The target was the YolD-like protein of Listeria grayi.

Target sequence: MEDIFNLSSQDTYTDRGMLKYNGFILKEHRDTLKEFERLYALVDKPVIDEQAMQENLQALKEAHADNRGVTVKVFQEANLRDYLTVTDRDSVLLRDYEGMGEILTLEWAVPVYFETDSQMVQFELPVEVMERIAFDDILEVY

Starting binder: HRSMEELSRELESLAERLRAVGARLEAHPEFSANLEFAAELMEIAERVLRDARREDLSERRKPLIRFIAARVIDEVREFLEETERRLAAAQ

Here is the predicted structure of the unmutated complex.
């Protein structure tokens, strides 16, 4: 290893490059921590039985009839390229985790339309945002 | 590659070094950003170690925890080498 600790008398030349990148280096580390947090959120898709699905559907129909917002837990399958700063070396991870995703919570979601052919439910969220969610991805309504 | 036990031992060793560097950083106000980041790294390292020791992990969750552990090990090692070098230069 070079004697970088004995270069203190010449620090102005070598240190300028390091000083310019100090804030950038810490930003890279913080971005990596955010990546870890997202990876930790990955779970297998929860299995819900037919009775739970019918209870969810009934709750959505009632909320629709009342034009009422509900809280919906939704499974969102992960696009693992979004979770990794991916190189080709990480392609093995993608195969091992196919079908994993995150559980998200939507609050104040008003079910406004049920698409029978596609099995999708359209929700109106606060601030006039519309979301279209597969019924099979709805885990819980409350 | 590395087993959960091997990753756990390596990460535990690095966490001890990280704690020691954190103590050194407290004496150097100019490294406050590094001290804050060291605390964040310590938190995730400890969480990974706890999860690595769980007996109720699913078969798909186990390799994910191993992957995360390996990545955290690399991050901690890189941070320590960089930070220890800068601390030595500041003395």
């Amino acid at each position: 290893m070079e004697d970088i600790f004995n270069l203190s008398s010449q620090d102005t030349y070598t240190d300028r490059g390091m000083l310019k990148y100090n804030g950038f280096i810490l930003k890279e580390h913080r971005d990596t921590l955010k990546e870890f947090e997202r990876l930790y959120a990955l779970v297998d898709k929860p299995v819900i039985d037919e009775q739970a699905m019918q209870e969810n559907l009934q709750a959505l129909k009632e909320a629709h009839a009342d034009n009422r917002g509900v809280t919906v837990k939704v499974f969102q399958e992960a696009n693992l390229r979004d979770y990794l700063t991916v190189t080709d070396r990480d392609s093995v991870l993608l195969r091992d985790y196919e079908g994993m995703g995150e559980i998200l919570t939507l609050e104040w979601a008003v079910p406004v339309y049920f698409e029978t052919d596609s099995q999708m439910v359209q929700f109106e969220l606060p601030v006039e945002v519309m979301e279209r969610i597969a019924f099979d991805d709805i885990l819980e309504v409350y | 590659h590395r087993s959960m036990e091997e990753l756990s031992r390596e990460l535990e060793s690095l966490a001890e070094r990280l704690r020691a560097v954190g103590a050194r950083l407290e004496a150097h106000p100019e490294f406050s950003a590094n001290l804050e980041f060291a605390a964040e790294l310590m938190e995730i390292a400890e969480r990974v170690l706890r999860d690595a020791r769980r007996e109720d992990l699913s078969e798909r969750r186990k390799p994910l925890i191993r992957f995360i552990a390996a990545r955290v090990i690399d991050e901690v090692r890189e941070f320590l080498e960089e930070t220890e070098r800068r601390l030595a230069a500041a003395q």

All structures and binding outcomes described here were predicted by computation, not measured in experiments.

## Step 1: V48M

With V48M, in the binder's second helix, computed binding went up. Val48 had touched only the target's Tyr40, whereas methionine kept that contact and also reached Ile4 and Phe5 near the target's N-terminus. The pose shifted, bringing the binder's Ile44 and Arg47 against the same segment. The longer nonpolar side chain probably covered hydrophobic surface that valine could not reach. This variant became the working design.

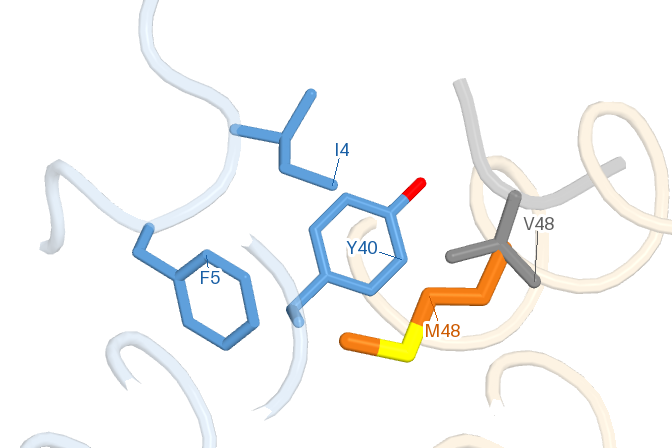
V48M, with the old side chain in gray, the new one in orange, and target residues Ile4, Phe5 and Tyr40 in blue. Dashes in these pictures mark polar contacts in a single prediction; a bond that most other predictions lack is treated as absent in the text.

## Step 2: F37W

The substitution F37W, also in helix 2, was predicted to weaken binding. Like phenylalanine, tryptophan lay against the target's Leu26, His29 and Leu33, but it traded target Gln10 for Leu7, and the binder's Phe79 lost its contact with target Leu26. The larger ring may have disturbed nearby packing in this design. Phe37 stayed.

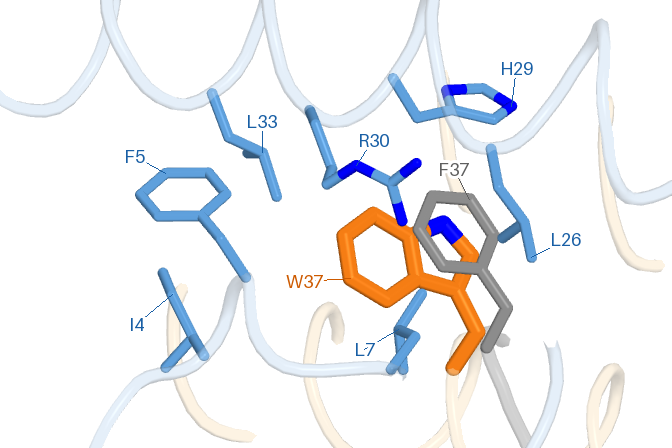
F37W among target residues including Leu7, Leu26, His29 and Leu33.

## Step 3: F37A/R71S

F37A/R71S sent computed binding sharply down, and the binder could no longer be placed reliably on the target. Alanine removed the ring that had covered target Gln10, Leu26, His29 and Leu33, while serine, in helix 3, replaced a long side chain that had rested on target Phe36. Lost packing was a plausible cause, though the effects of the two substitutions could not be separated. Neither was kept.

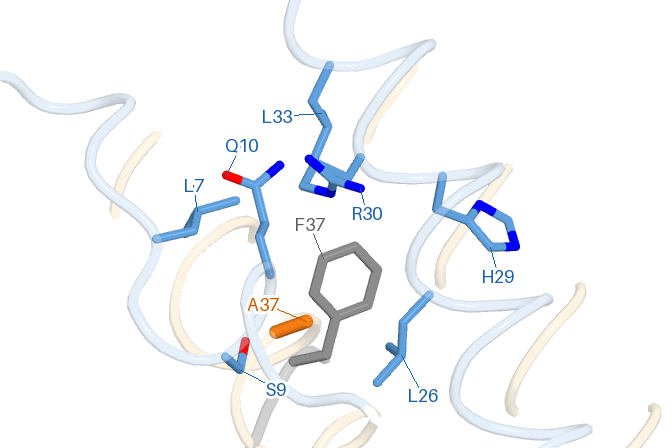
F37A laid onto the earlier design's pose, near target Gln10, Leu26, His29 and Leu33.

## Step 4: F31Y/F79V

F31Y/F79V left computed binding about the same. In helix 2, Phe31 had no consistent partner, and tyrosine there reached the target's Asn22. In helix 3, shrinking Phe79 to valine gave up target Ile25 and Leu26 but preserved the contact with His29. The gain and loss may have cancelled, or both may have mattered little. The working design was unchanged.

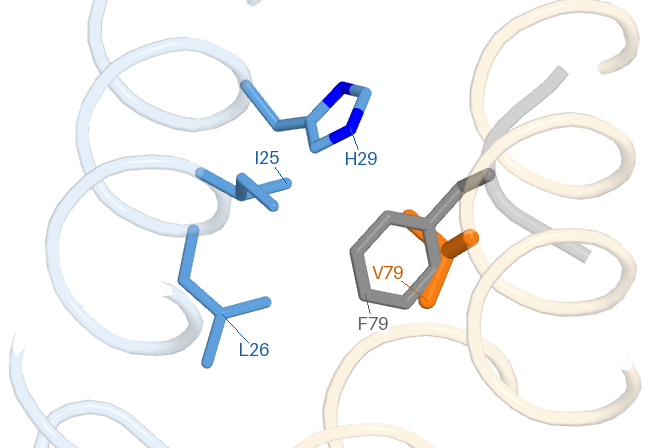
F79V beside target Ile25, Leu26 and His29.

## Step 5: R47Y/E82R

With R47Y/E82R, computed binding held roughly steady. Tyrosine at binder position 47 leaned on the target's Ile4, as arginine had. Glu82, in helix 3, had only grazed target Tyr21 and Ile25, and its arginine replacement found no lasting partner, which may explain why a charge reversal was tolerated. The pose shifted and the binder's Phe37 and Phe79 both left target Leu26, at no evident net cost. The pair was not carried forward.

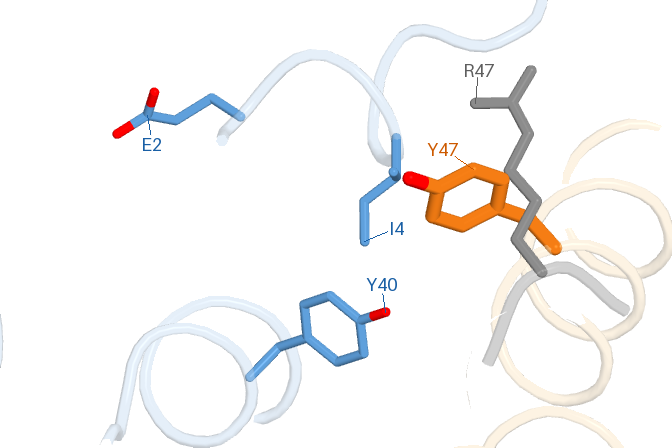
R47Y with target Glu2, Ile4 and Tyr40.

## Step 6: I44K/L64S

I44K/L64S was predicted to weaken binding greatly, and no dependable model of the complex emerged. Ile44 in helix 2 had sat against target Ile4 and Phe5, and Leu64 in helix 3 against target Leu42 and Tyr97. Burying a lysine's charge is costly, and serine is too small and polar to stand in for leucine, so either substitution could have spoiled a hydrophobic patch. Both were discarded.

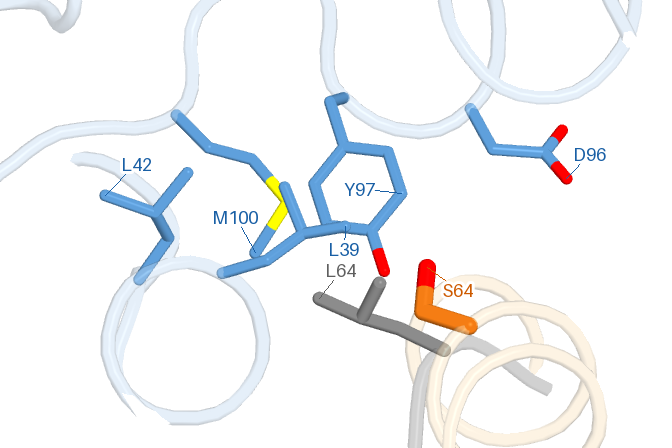
L64S among target residues including Leu42, Tyr97 and Met100.

## Step 7: P63S

P63S, early in helix 3, was predicted to strengthen binding. Proline had only brushed the target's Tyr97, but serine hydrogen-bonded to it through both backbone and side chain. Proline lacks an amide hydrogen, so replacing it frees a backbone donor, and serine adds a small hydroxyl group. Those bonds probably accounted for the gain, although the binder's Glu75 also moved from target His29 to Phe36. Ser63 joined Met48 in the working design.

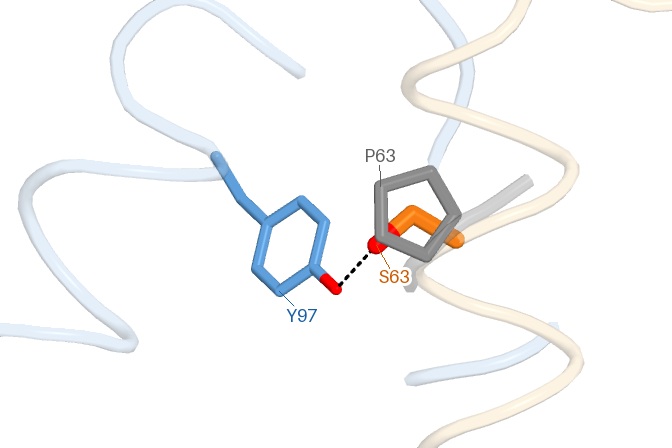
P63S next to target Tyr97.

## Step 8: F79Y

After F79Y, computed binding was essentially unchanged. In the updated working design, Phe79 made only glancing contact with the target's Ile25, while tyrosine settled against target His29. A new contact thus did not guarantee a predicted gain, and Phe79 remained.

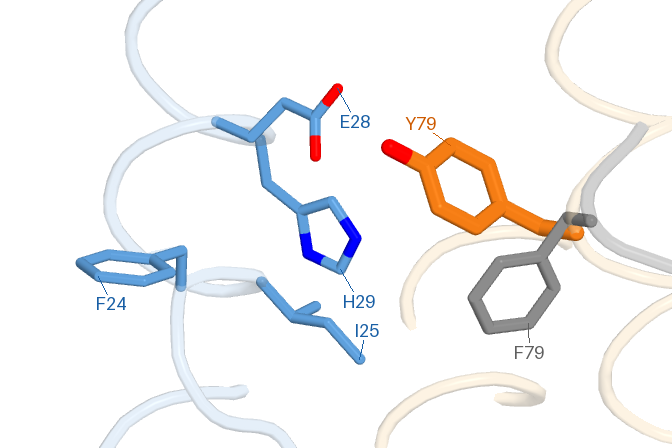
F79Y with target Phe24, Ile25, Glu28 and His29.

## Step 9: F37W

F37W, now made in the design containing Ser63, had little effect on computed binding. Phe37 here touched only the target's Leu33, and tryptophan added target Leu7 and His29. Losses elsewhere may have offset this: binder Leu41 left target Leu33, and binder Glu75 left target Thr32 and Phe36. The same substitution had been unfavorable in step 2, so its effect seemed to depend on the surrounding design. It was again left out.

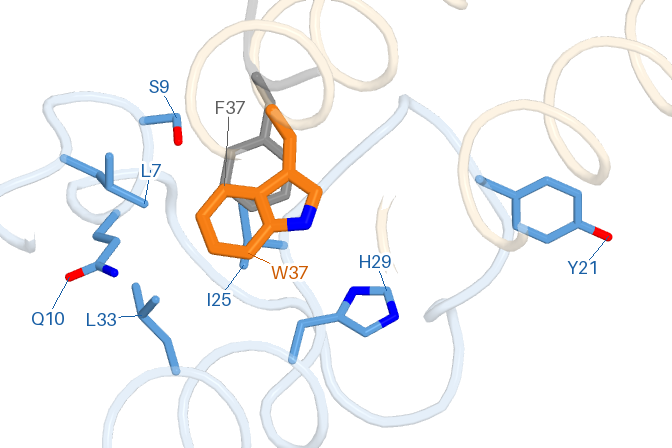
F37W near target residues including Leu7, His29 and Leu33.

## Step 10: R60K/R71N

The helix 3 pair R60K/R71N was predicted neither to strengthen nor to weaken binding appreciably. Lys60 preserved arginine's contacts with target Tyr97 and Met100 and its hydrogen bond to the backbone of target Glu98, but lost the salt bridge to target Asp44. Asn71 stayed against target Phe36 and exchanged a salt bridge with target Asp88 for a hydrogen bond to target Arg89. Neither salt bridge appeared essential while these other contacts held. The working design kept both arginines.

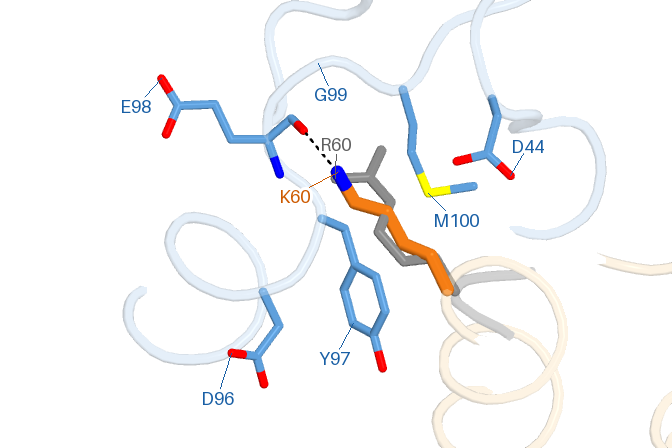
R60K with target residues including Asp44, Tyr97, Glu98 and Met100.

## Step 11: I44F/L64Y

With I44F/L64Y, computed binding stayed about level, although the pose shifted. Binder position 44 moved from target Leu7 to Phe36, Glu37 and Tyr40. At position 64, tyrosine still touched target Tyr97 and Met100, but lost leucine's contact with target Leu42 and its backbone hydrogen bond to Tyr97. It instead lay against target Leu39 and hydrogen-bonded to that residue's backbone. The aromatic pair seemed to support a different but comparable fit, and was not adopted.

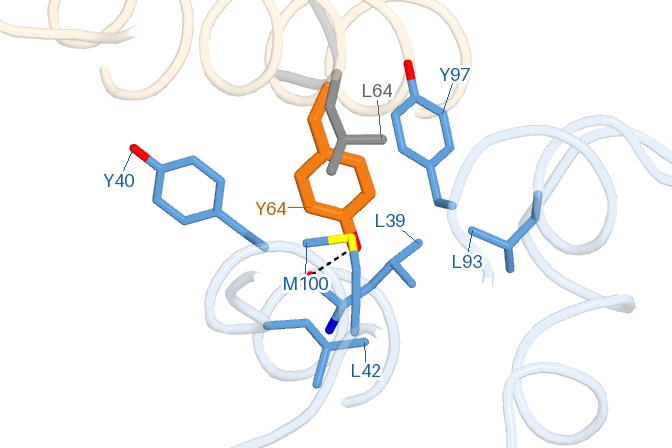
L64Y, with the old binder laid onto the new pose, near target Leu39, Leu42, Tyr97 and Met100.

## Step 12: L64I

L64I drove computed binding steeply down. Isoleucine still met the target's Tyr97 and Met100 but no longer its Leu42, and the backbone hydrogen bonds from binder positions 63 and 64 to Tyr97 both disappeared. Isoleucine has the same atoms as leucine but branches closer to the backbone, which may have hindered the helix's approach to Tyr97. Tyr64 had suffered some of the same losses in step 11, but that variant gained target Leu39 and did not lose the Ser63 bond. Leu64 was retained.

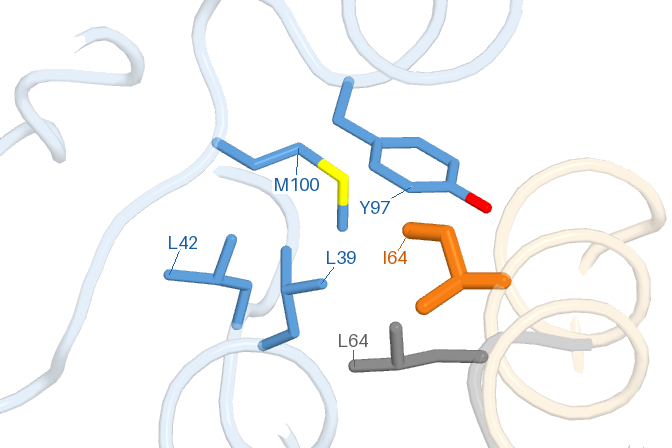
L64I among target Leu39, Leu42, Tyr97 and Met100.

## Step 13: R60A/R61Y

R60A/R61Y was predicted to weaken binding severely, leaving the binder's position uncertain. Arg60 had paired with target Asp44, touched target Tyr97 and Met100, and bonded to the backbone of target Glu98. Arg61 had bonded to the target's backbone at Tyr40 and Leu42. Arginine suits exposed carbonyl groups because it combines reach with several hydrogen-bond donors, which neither replacement could match. Losing this network was the likely cause, but neither substitution was tested alone. Both were dropped.

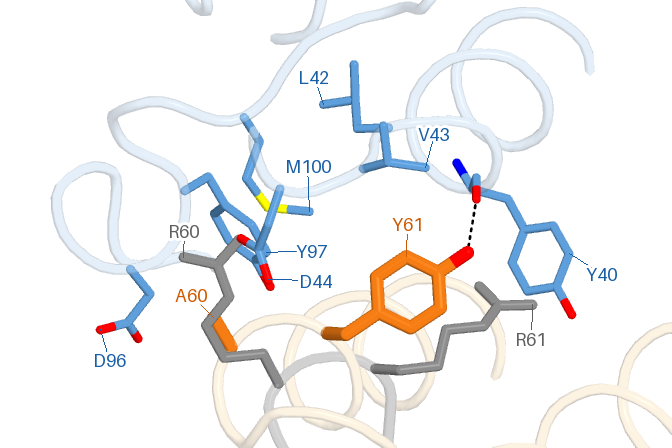
R60A/R61Y with target residues including Tyr40, Leu42, Asp44 and Tyr97.

## Step 14: S63Y/L64Y

With S63Y/L64Y, computed binding went far down, and no trustworthy pose was found. Both original residues had hydrogen-bonded to the target's Tyr97, with Leu64 also nestled against target Leu42 and Met100. Since Tyr64 had been tolerated alongside Phe44, a bulky ring at position 63, or adjacent rings at 63 and 64, may have crowded this site. The working design stayed as it was.

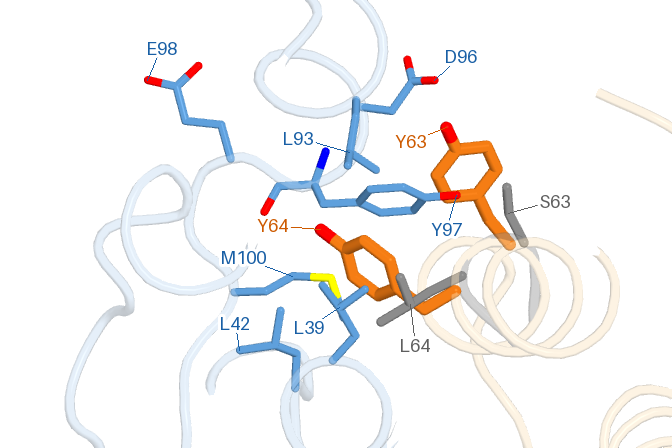
S63Y/L64Y laid onto the earlier design's pose, near target Leu42, Tyr97 and Met100.

## Step 15: M48L/E82I

With M48L/E82I, computed binding went up. Leu48 kept methionine's contacts with target Ile4 and Tyr40 while releasing Phe5. The binder's Arg47 gained a hydrogen bond to the backbone of target Ile4, its Asp51 came against Ile4, and its Arg61 came against target Tyr40. Position 82 had no stable target contact before or after. The contacts suggested that the more compact leucine let its neighbors fit more closely, but an indirect contribution from Ile82 could not be excluded. Both substitutions entered the working design.

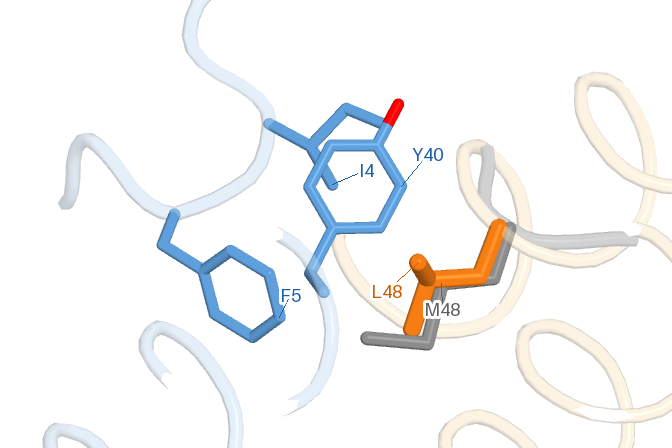
M48L beside target Ile4, Phe5 and Tyr40.

## Step 16: L41F

L41F, in helix 2, made no clear difference to computed binding. Leu41 had scarcely reached the target's Leu33, and phenylalanine made fuller contact, but the binder's Phe37 lost its own contact with that residue. One ring may simply have taken over from another. A salt bridge regained between binder Arg71 and target Asp88 brought no evident net benefit either, and Leu41 stayed.

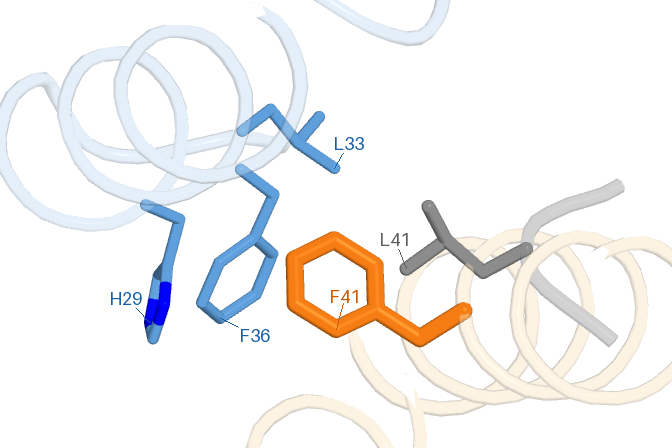
L41F with target His29, Leu33 and Phe36.

## Step 17: F79Y

F79Y, now in the design carrying Leu48 and Ile82, left computed binding much as it was. Both rings rested on the target's His29, and tyrosine added a hydrogen bond to target Glu28. Such a bond can be worth little when it merely replaces bonds to water, which may have been the case here. As in step 8, the substitution was not kept.

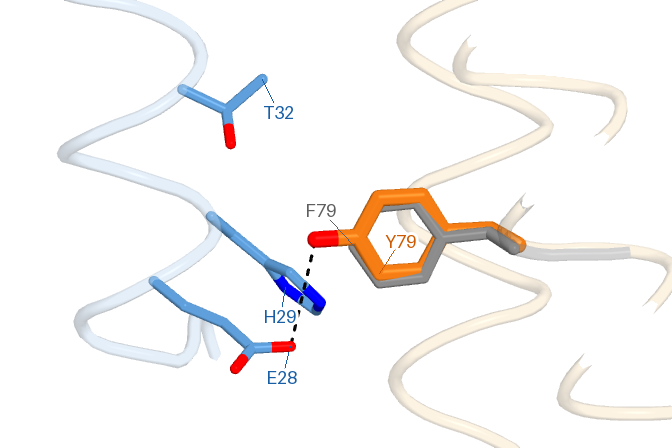
F79Y, with the old binder laid onto the new pose, beside target Glu28, His29 and Thr32.

## The resulting design

The best design overall carried V48L/P63S/E82I relative to the start, and its predicted binding was far stronger, with a confidently modelled interface.

Final binder: HRSMEELSRELESLAERLRAVGARLEAHPEFSANLEFAAELMEIAERLLRDARREDLSERRKSLIRFIAARVIDEVREFLEITERRLAAAQ

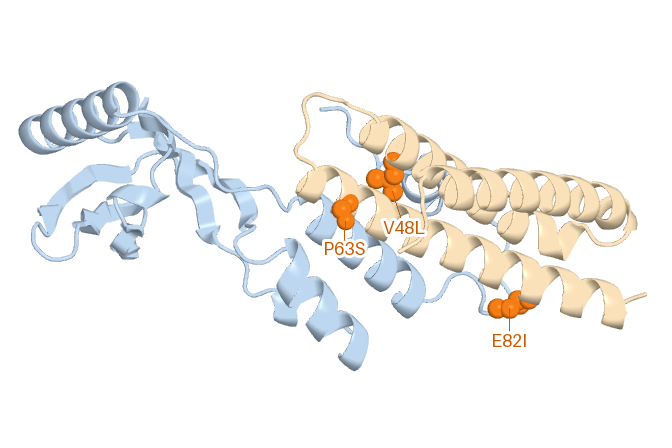
The whole final complex, with the target in pale blue, the binder in pale orange, and side chains that differ from the start as orange spheres.

## What the predictions favored

The predictions favored a close fit between the start of binder helix 3 and the target's Tyr97. A small hydrogen-bonding serine suited position 63, and leucine at 64 reached target Leu42 and Met100 while its backbone bonded to Tyr97. Long, basic side chains at 60 and 61 bonded to the target's backbone, with lysine tolerated at 60. Farther along, the binder's nonpolar Ile65, Phe67, Ile68 and Val72 covered target Phe36, Leu39, Tyr40 and Leu93, though these binder positions were never varied.

On helix 2, the predictions favored a nonpolar side chain at 48 long enough to span target Ile4 and Tyr40, as leucine and methionine did. They were also consistent with a need for a hydrophobic residue at 44 and an aromatic one at 37, near target Leu33. Extra bulk at binder positions 37 and 41, or a hydroxyl at 79, brought no predicted gain.

The clearest single substitution to avoid was isoleucine at 64. Computed binding also fell heavily with paired changes that shortened 37 and 71, made 44 and 64 polar, removed the arginines at 60 and 61, or put large rings at both 63 and 64.